The starting design is a nanobody (VHH) modelled against a bacterial thioesterase domain-containing protein.

Target sequence: MKKFDVRFYRERVNTFPFVKLMGMRLLSAEGGKSVMACRIRPILRNSFGTLHGGVMGALVDMSVATAIRSVMPLSSRMTTVEYKVNFLKPVFSGTVTAYGTVQRLGSTIASGTVEIRNGEGEVVAFGSGTFYLYETEGAEGSPGIPGILSGKTGTKGGGRKRK

Starting nanobody: EVQLVESGGGLVQPGGSLTLSCAASGFTFSTALMAWYRQAPGKKRELVAGVSSGGSTFYMDSVKGRFTISRDNAKNSVYLQMNSLRAEDTAVYYCAAFQIIDIYNIDAYWGQGTLVTVSS

A model of the two together, with the target as the first chain:
Amino acid sequence: MKKFDVRFYRERVNTFPFVKLMGMRLLSAEGGKSVMACRIRPILRNSFGTLHGGVMGALVDMSVATAIRSVMPLSSRMTTVEYKVNFLKPVFSGTVTAYGTVQRLGSTIASGTVEIRNGEGEVVAFGSGTFYLYETEGAEGSPGIPGILSGKTGTKGGGRKRK
Amino acid sequence: EVQLVESGGGLVQPGGSLTLSCAASGFTFSTALMAWYRQAPGKKRELVAGVSSGGSTFYMDSVKGRFTISRDNAKNSVYLQMNSLRAEDTAVYYCAAFQIIDIYNIDAYWGQGTLVTVSS
């Protein structure tokens, strides 16, 4: 699970269309920490010529999520409840790098923080994210059909079902 | 409907060999991480070996050099060649598939298991 999962996860994440669309690349996700880069292409700029705040928001969300994913059980799922971005300095070009850190991994709620730096190492934004955690159904689960949380996968008393 | 069907388990002498097979259906096999897990009586299920969609493999330390995982995307199948079997390899072996669907979530599928018993 440990090392193999990290390398496979990173390789797959970097092939997803949204990650490519945003010009993002996961560099590492291990031990509740993540490093994610975003290359600033002209299409990602706002009307002021700086990196669009929405791209920064996506970077915050995904950097915290990948940090949390690195310490979650494989069967557990998450969804974003909220994230917040504080913009400190405009970024015109080059690459920004987000450093995500898990701050809490509870049974139902996980949260983390992120610091975003420019190519010169200056902090240009920081943020946080909060995620809801839930379990999928065990062998009963189908792809793409979210399970309803009902006591966890692998419950000892099949109390919820008669199957 | 996702199905993972294991076969090839059985009784074998120490030092012997077995090949486990897992036939998969109901999902895009070529993009999934395929793995074999095992669970001995009274122990937790543990990862034995895995193979990524790109062909990279992983093995737990105690089976390195003895077990070989492989996949055949044309047949939607994954295999575990087990050589130099020892008593401690006795377990129910489970085929598993993991589909990373986005950065947030992974779908996991499990077979019903096939028993491997290594005994004199």

Residues are numbered sequentially along each chain, not by an antibody scheme. Every structure and effect on binding described here comes from computation rather than experiment.

The binder leans mostly on CDR3. Its Ile100 and Ile103 sit against target helices, Tyr104 and Asn105 form hydrogen bonds, and Asp107 makes a salt bridge with target Arg77. From the other loops, Leu33 and Phe58 both meet target Phe4. Each mutant is built from, and compared with, the best design so far, called the reference.

## Ser56Asn, Ile100Val and Ala108Val

In CDR3, Ile100 lies against target Phe8, Tyr9, Arg12 and Phe16, while Ala108, like Ser56 in CDR2, has no stable partner. What happens when the first shrinks and the other two grow?

Result: A predicted gain, and all three substitutions carry forward. Val100 keeps the same neighbours, Val108 reaches target Ile145, and Asn56 grazes target Arg7 and Glu11. The added nonpolar contact may help, but no single substitution can take the credit.

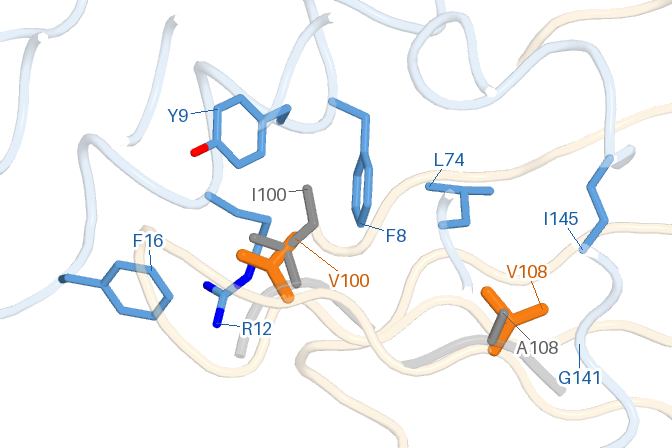
Ile100Val and Ala108Val with target Phe8, Tyr9, Arg12, Phe16 and Ile145, showing old side chains in gray, new ones in orange and target residues in blue. Only one of the repeated predictions is pictured each time, with dashes for its possible hydrogen bonds; the text follows the consensus of the predictions, so the two can differ.

## Ile103Val

Binder Ile103 touches target Val13 and Met62, and its backbone hydrogen-bonds to target Tyr9. Can it spare a carbon?

Result: The substitution is predicted to improve binding and joins the reference. Val103 keeps the hydrogen bond and the Met62 contact. The pose adjusts, bringing binder Leu47 onto target Phe4 and binder Ile106 onto target Arg69, so the shorter side chain may let other parts settle closer.

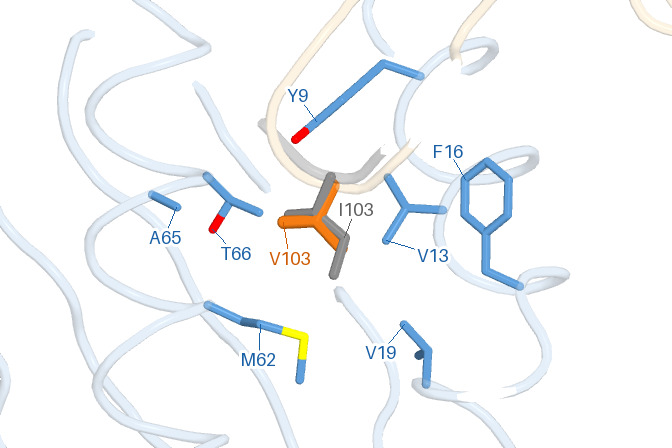
Ile103Val with target Tyr9, Val13 and Met62.

## Asp102Ser

Asp102 in CDR3 only brushes target Tyr9 and Phe16. How does a small, neutral serine compare?

Result: Serine is expected to enhance affinity and is kept. Its contacts stay marginal, and a shift in pose separates binder Leu47 from target Phe4. The contacts do not explain the gain, though removing a charge beside aromatic rings could lower the cost of shedding water.

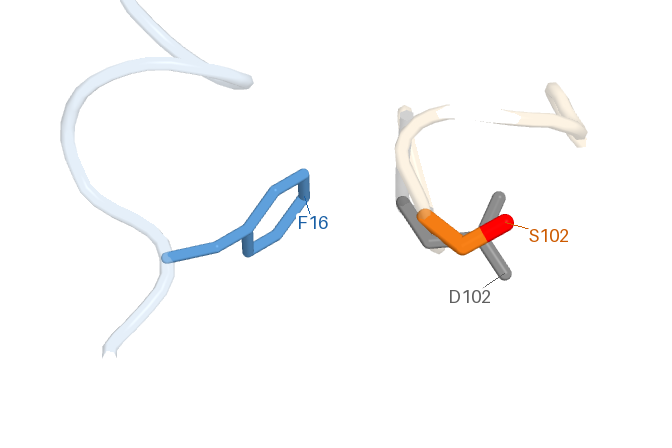
Asp102Ser with target Phe16.

## Leu33Asp

Leu33 in CDR1 rests on target Phe4 and Phe8. What does a carboxylate do in its place?

Result: A large predicted loss. Asp33 retains only Phe4. As the binder moves, its Ser52 picks up target Phe8, but its Val100 loses that ring and its Phe98 loses target Ile148. A charge is probably costly against this oily patch.

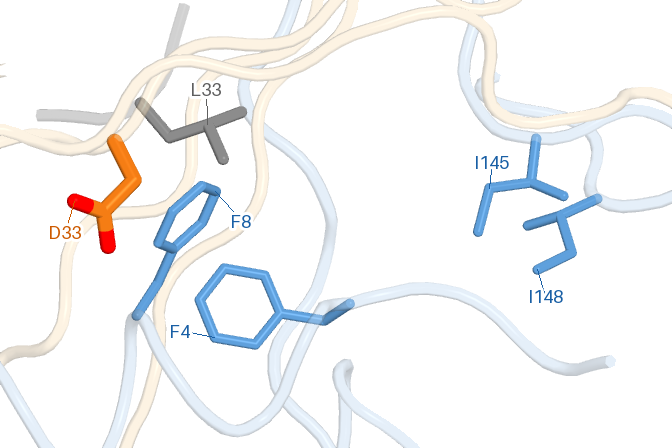
Leu33Asp with target Phe4, Phe8, Ile145 and Ile148.

## Ala32Gly, Phe98His and Ser102Leu

In CDR3, Phe98 contacts target Leu74 and Ile148, and Ser102 skims target Tyr9 and Phe16. Ala32 in CDR1 just reaches target Phe8. How does the binder respond to changing all three?

Result: The mutant badly underperforms in silico, with no reliable placement on the target. Histidine is more polar than phenylalanine, glycine can loosen a loop and leucine adds bulk. Any of these could contribute.

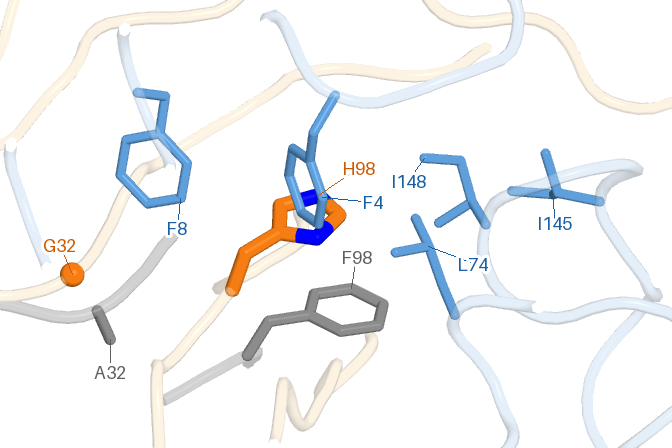
Phe98His and Ala32Gly with target Phe8, Leu74 and Ile148.

## Ser102Thr

Binder Ser102 sits at the fringe of target Tyr9 and Phe16. Threonine keeps its hydroxyl and adds a methyl group. Does that matter?

Result: The substitution is expected to hurt, so serine stays. Thr102 remains at the fringe, but the pose changes: binder Val103 gains target Phe16, while binder Phe98 and Tyr104 lose target Ile148 and Phe131, respectively. Branching near the backbone may alter the loop's shape.

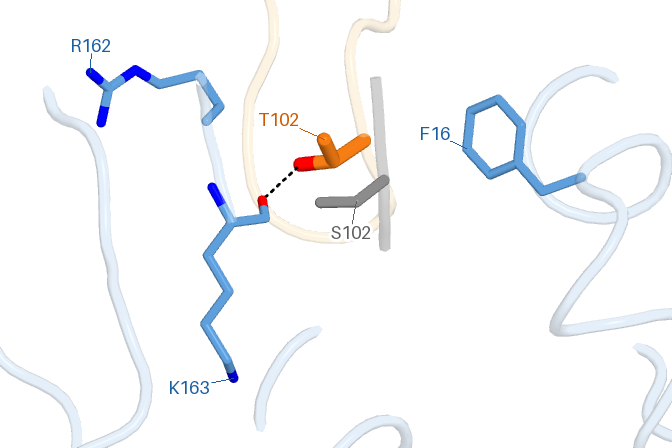
Ser102Thr with target Phe16, Arg162 and Lys163.

## Asn105Leu

Asn105 in CDR3 lies along target Arg77 and hydrogen-bonds to the backbone of Met78 in the same strand. Can a nonpolar residue of similar size stand in?

Result: Leucine is predicted to impair binding. It still touches Arg77, but the hydrogen bond disappears, and in the shifted pose binder Phe98 leaves target Ile148. The strand's backbone probably needs a polar partner, which leucine's side chain cannot supply.

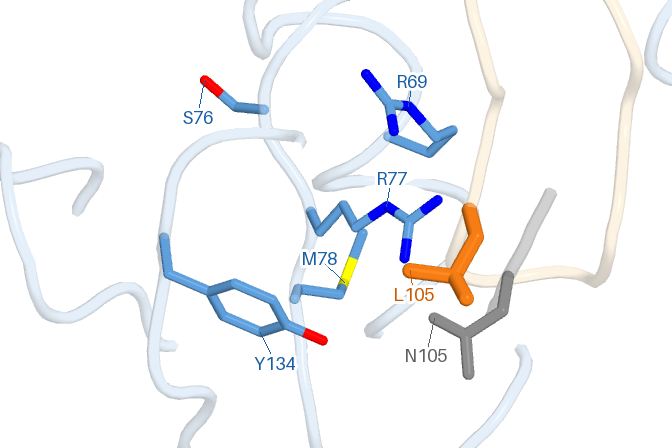
Asn105Leu with target Arg77, Met78 and Tyr134.

## Phe98Ile, Val100Asp and Tyr104Leu

Binder Phe98 meets target Leu74 and Ile148, and binder Val100 nestles among target Phe8, Tyr9, Arg12 and Phe16. Binder Tyr104 contacts target Asp61, Ala65, Met78 and Phe131, hydrogen-bonding to Asp61 and, through its backbone, to target Arg69. What follows from replacing these CDR3 residues together?

Result: The combination is expected to reduce affinity sharply, and no trustworthy pose emerges. Putting a charge among aromatic rings and removing two of the binder's own rings are both plausible causes, which this mutant cannot separate.

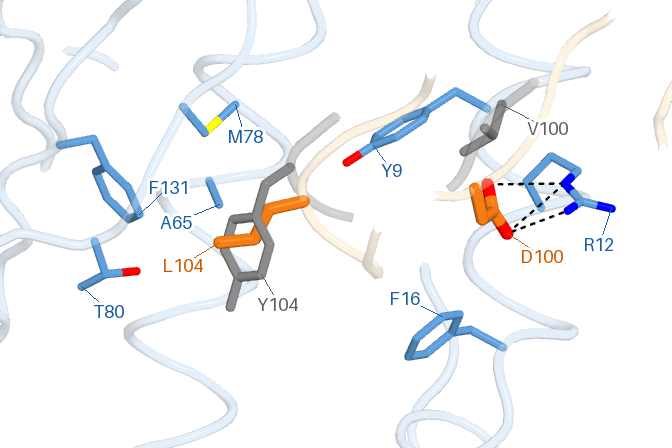
Tyr104Leu and Val100Asp with target Tyr9, Phe16, Met78 and Phe131.

## Asn56Asp, Tyr104Val and Asn105Tyr

Binder Asn56 lightly touches target Phe4 and Arg7. Binder Tyr104 spans target Asp61, Ala65, Met78 and Phe131, while its neighbour Asn105 holds the Met78 backbone. What if CDR2 gains a charge and the tyrosine moves one place along?

Result: A predicted loss, despite new interactions in an altered pose. Asp56 forms a salt bridge with target Arg7, and Tyr105 hydrogen-bonds to target Tyr134 instead of Met78. Val104, however, gives up Asp61, Ala65 and Phe131. The new bonds seemingly fail to repay what is lost.

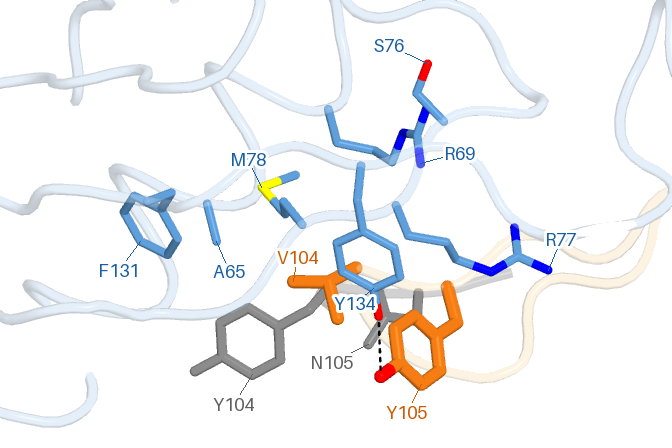
Tyr104Val and Asn105Tyr with target Ala65, Arg77, Met78, Phe131 and Tyr134.

## Leu33Asp, Ser53Thr and Ser102Gly

Binder Leu33 leans on target Phe4 and Phe8. Ser53 in CDR2 grazes target Phe8 and Arg12, as Ser102 in CDR3 does target Tyr9 and Phe16. How does Asp33 fare in this new company?

Result: The mutant underperforms in silico. Asp33 touches Phe8, Thr53 skims Arg12 and Gly102 has no lasting contact. The repositioned binder gains contacts through Leu47 and Ser52, but its Phe98 loses target Leu74 and its Val100 loses target Phe8. The charge probably remains a liability, although the accompanying substitutions appear to soften the loss.

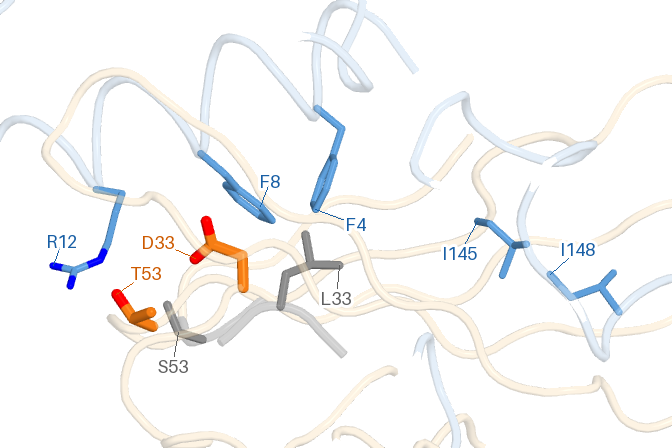
Leu33Asp and Ser53Thr with target Phe4, Phe8 and Arg12.

## Ser102Tyr, Val103Asp and Ile106Trp

Within CDR3, Ser102 borders target Tyr9 and Phe16, Val103 touches target Met62 and hydrogen-bonds through its backbone to Tyr9, and Ile106 rests against target Arg69 and Leu74. How does the loop take two large rings and a charge?

Result: The trio is predicted to impair binding severely, leaving the pose too uncertain to read contacts from. Crowding by the rings or a carboxylate beside nonpolar Met62 could be responsible.

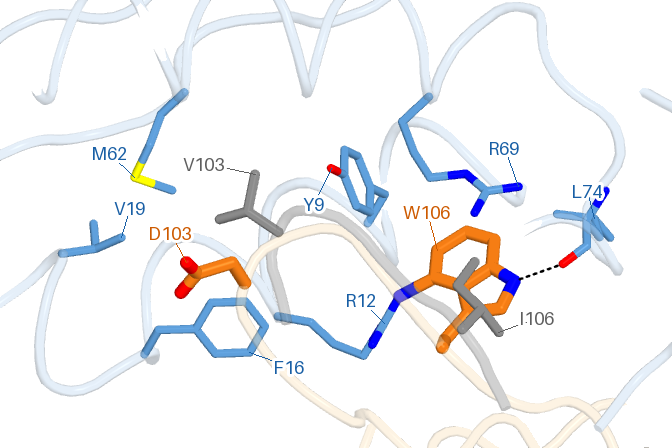
Ile106Trp and Val103Asp with target Tyr9, Met62, Arg69 and Leu74.

## Leu33Ala

In the reference, binder Leu33 still contacts target Phe4 and Phe8. What happens when its side chain is cut to a methyl group?

Result: Alanine is expected to help, and this mutant becomes the reference. Ala33 keeps Phe8. The binder reseats, so that its Leu47 meets Phe4 and its Ser52 touches Phe8 and hydrogen-bonds to target Glu11, though its Phe98 loses target Ile148. Alanine probably makes room for these contacts without aspartate's charge.

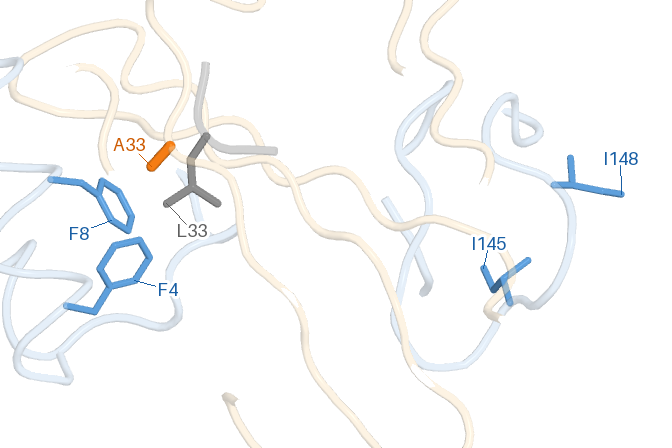
Leu33Ala with target Phe4, Phe8, Ile145 and Ile148.

## Ala33Ser

Binder Ala33 now sits against target Phe8. What difference does an added hydroxyl make?

Result: It is expected to reduce affinity greatly, so alanine remains. Ser33 still touches Phe8, but binder Asn56 loses target Arg7 and binder Trp110 loses target Pro143. Those changes seem modest for such a loss. As with aspartate, a polar group may be poorly satisfied against the ring.

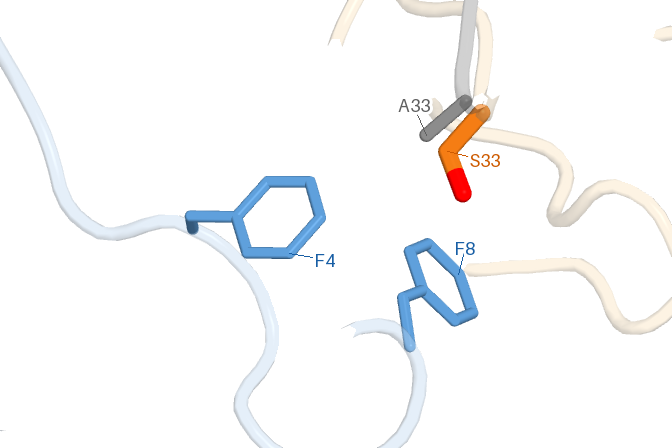
Ala33Ser with target Phe4 and Phe8.

## Tyr109Asn

Tyr109, at the end of CDR3, has no persistent contact with the target. Can a smaller polar residue replace it?

Result: A large predicted loss. Asn109 has no target partner either, yet binder Gly54 loses its backbone hydrogen bond to target Glu11, and binder Val108 comes off target Ser75. The tyrosine may support the binder's own structure.

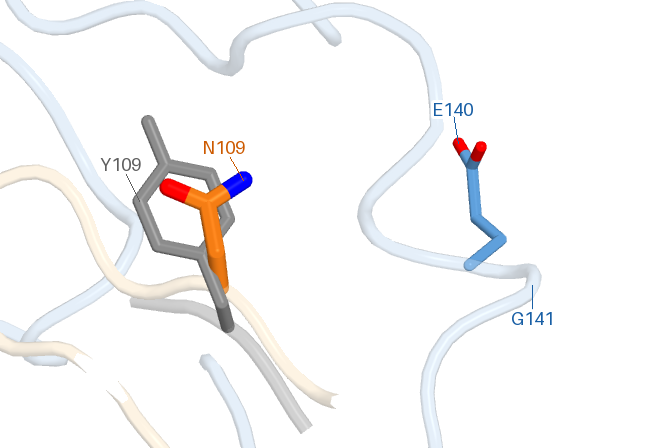
Tyr109Asn with target Glu140 and Gly141.

## Tyr109Trp

Binder Tyr109 makes no stable contact across the interface. How does a larger aromatic side chain do there?

Result: Tryptophan is expected to hurt, though less than asparagine. It also finds no steady partner, so contacts offer no explanation. Perhaps its ring only partly reproduces the support that tyrosine gives.

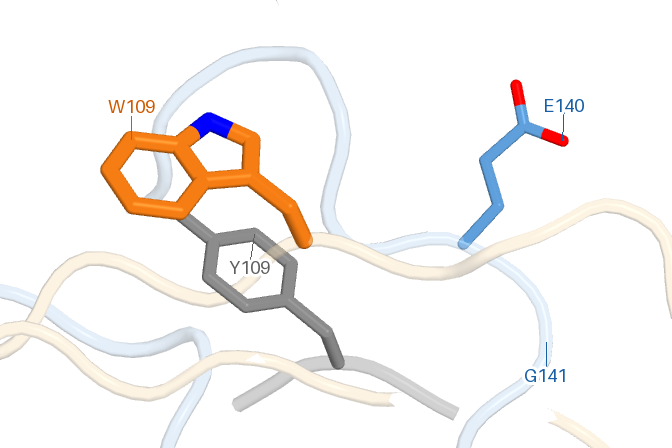
Tyr109Trp with target Glu140 and Gly141.

## What this target wants

The best design is the Leu33Ala mutant, which also carries Ser56Asn, Ile100Val, Asp102Ser, Ile103Val and Ala108Val. It far outperforms the starting nanobody in silico, and its interface is predicted with confidence.

Final nanobody: EVQLVESGGGLVQPGGSLTLSCAASGFTFSTAAMAWYRQAPGKKRELVAGVSSGGNTFYMDSVKGRFTISRDNAKNSVYLQMNSLRAEDTAVYYCAAFQVISVYNIDVYWGQGTLVTVSS

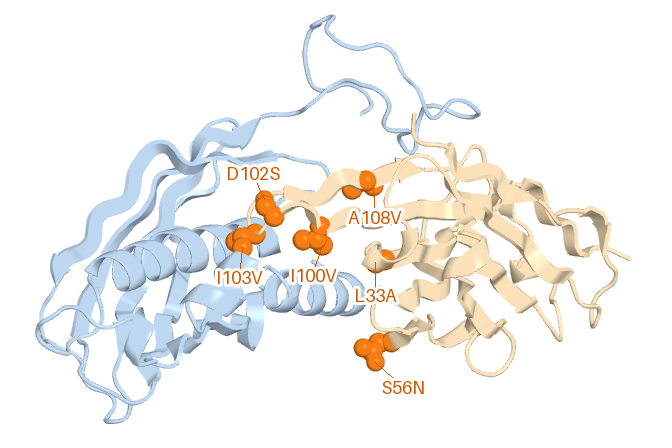
The final complex, with the target in pale blue, the binder in pale orange and side chains that differ from the start as orange spheres.

The predictions favor compact nonpolar side chains against the target's helices: binder Ala33 on target Phe8, binder Val100 among target Phe8, Tyr9, Arg12 and Phe16, and binder Val103 on target Val13 and Met62. Trimming helps on its own at positions 33 and 103, whereas Val100 arrives only in combination. Around them, binder Leu47 and Phe58 cover target Phe4, and binder Phe98 and Val108 meet target Leu74.

They also favor well-placed polar partners. Binder Tyr104 combines broad ring packing with a hydrogen bond to target Asp61, binder Asn105 satisfies the target's Met78 backbone, and binder Asp107 pairs with target Arg77. In CDR2, Ser52, Asn56 and the Gly54 backbone converge on target Glu11. Serine at binder position 102 and tyrosine at 109 are the best of those tried, despite little or no direct contact.

The predictions argue against polar or charged side chains at binder position 33 and against removing the hydrogen bond at 105. Acids at 100 or 103, smaller aliphatic residues at 104, replacements for Phe98 and extra bulk at 106 also look risky, though that evidence comes only from combined substitutions.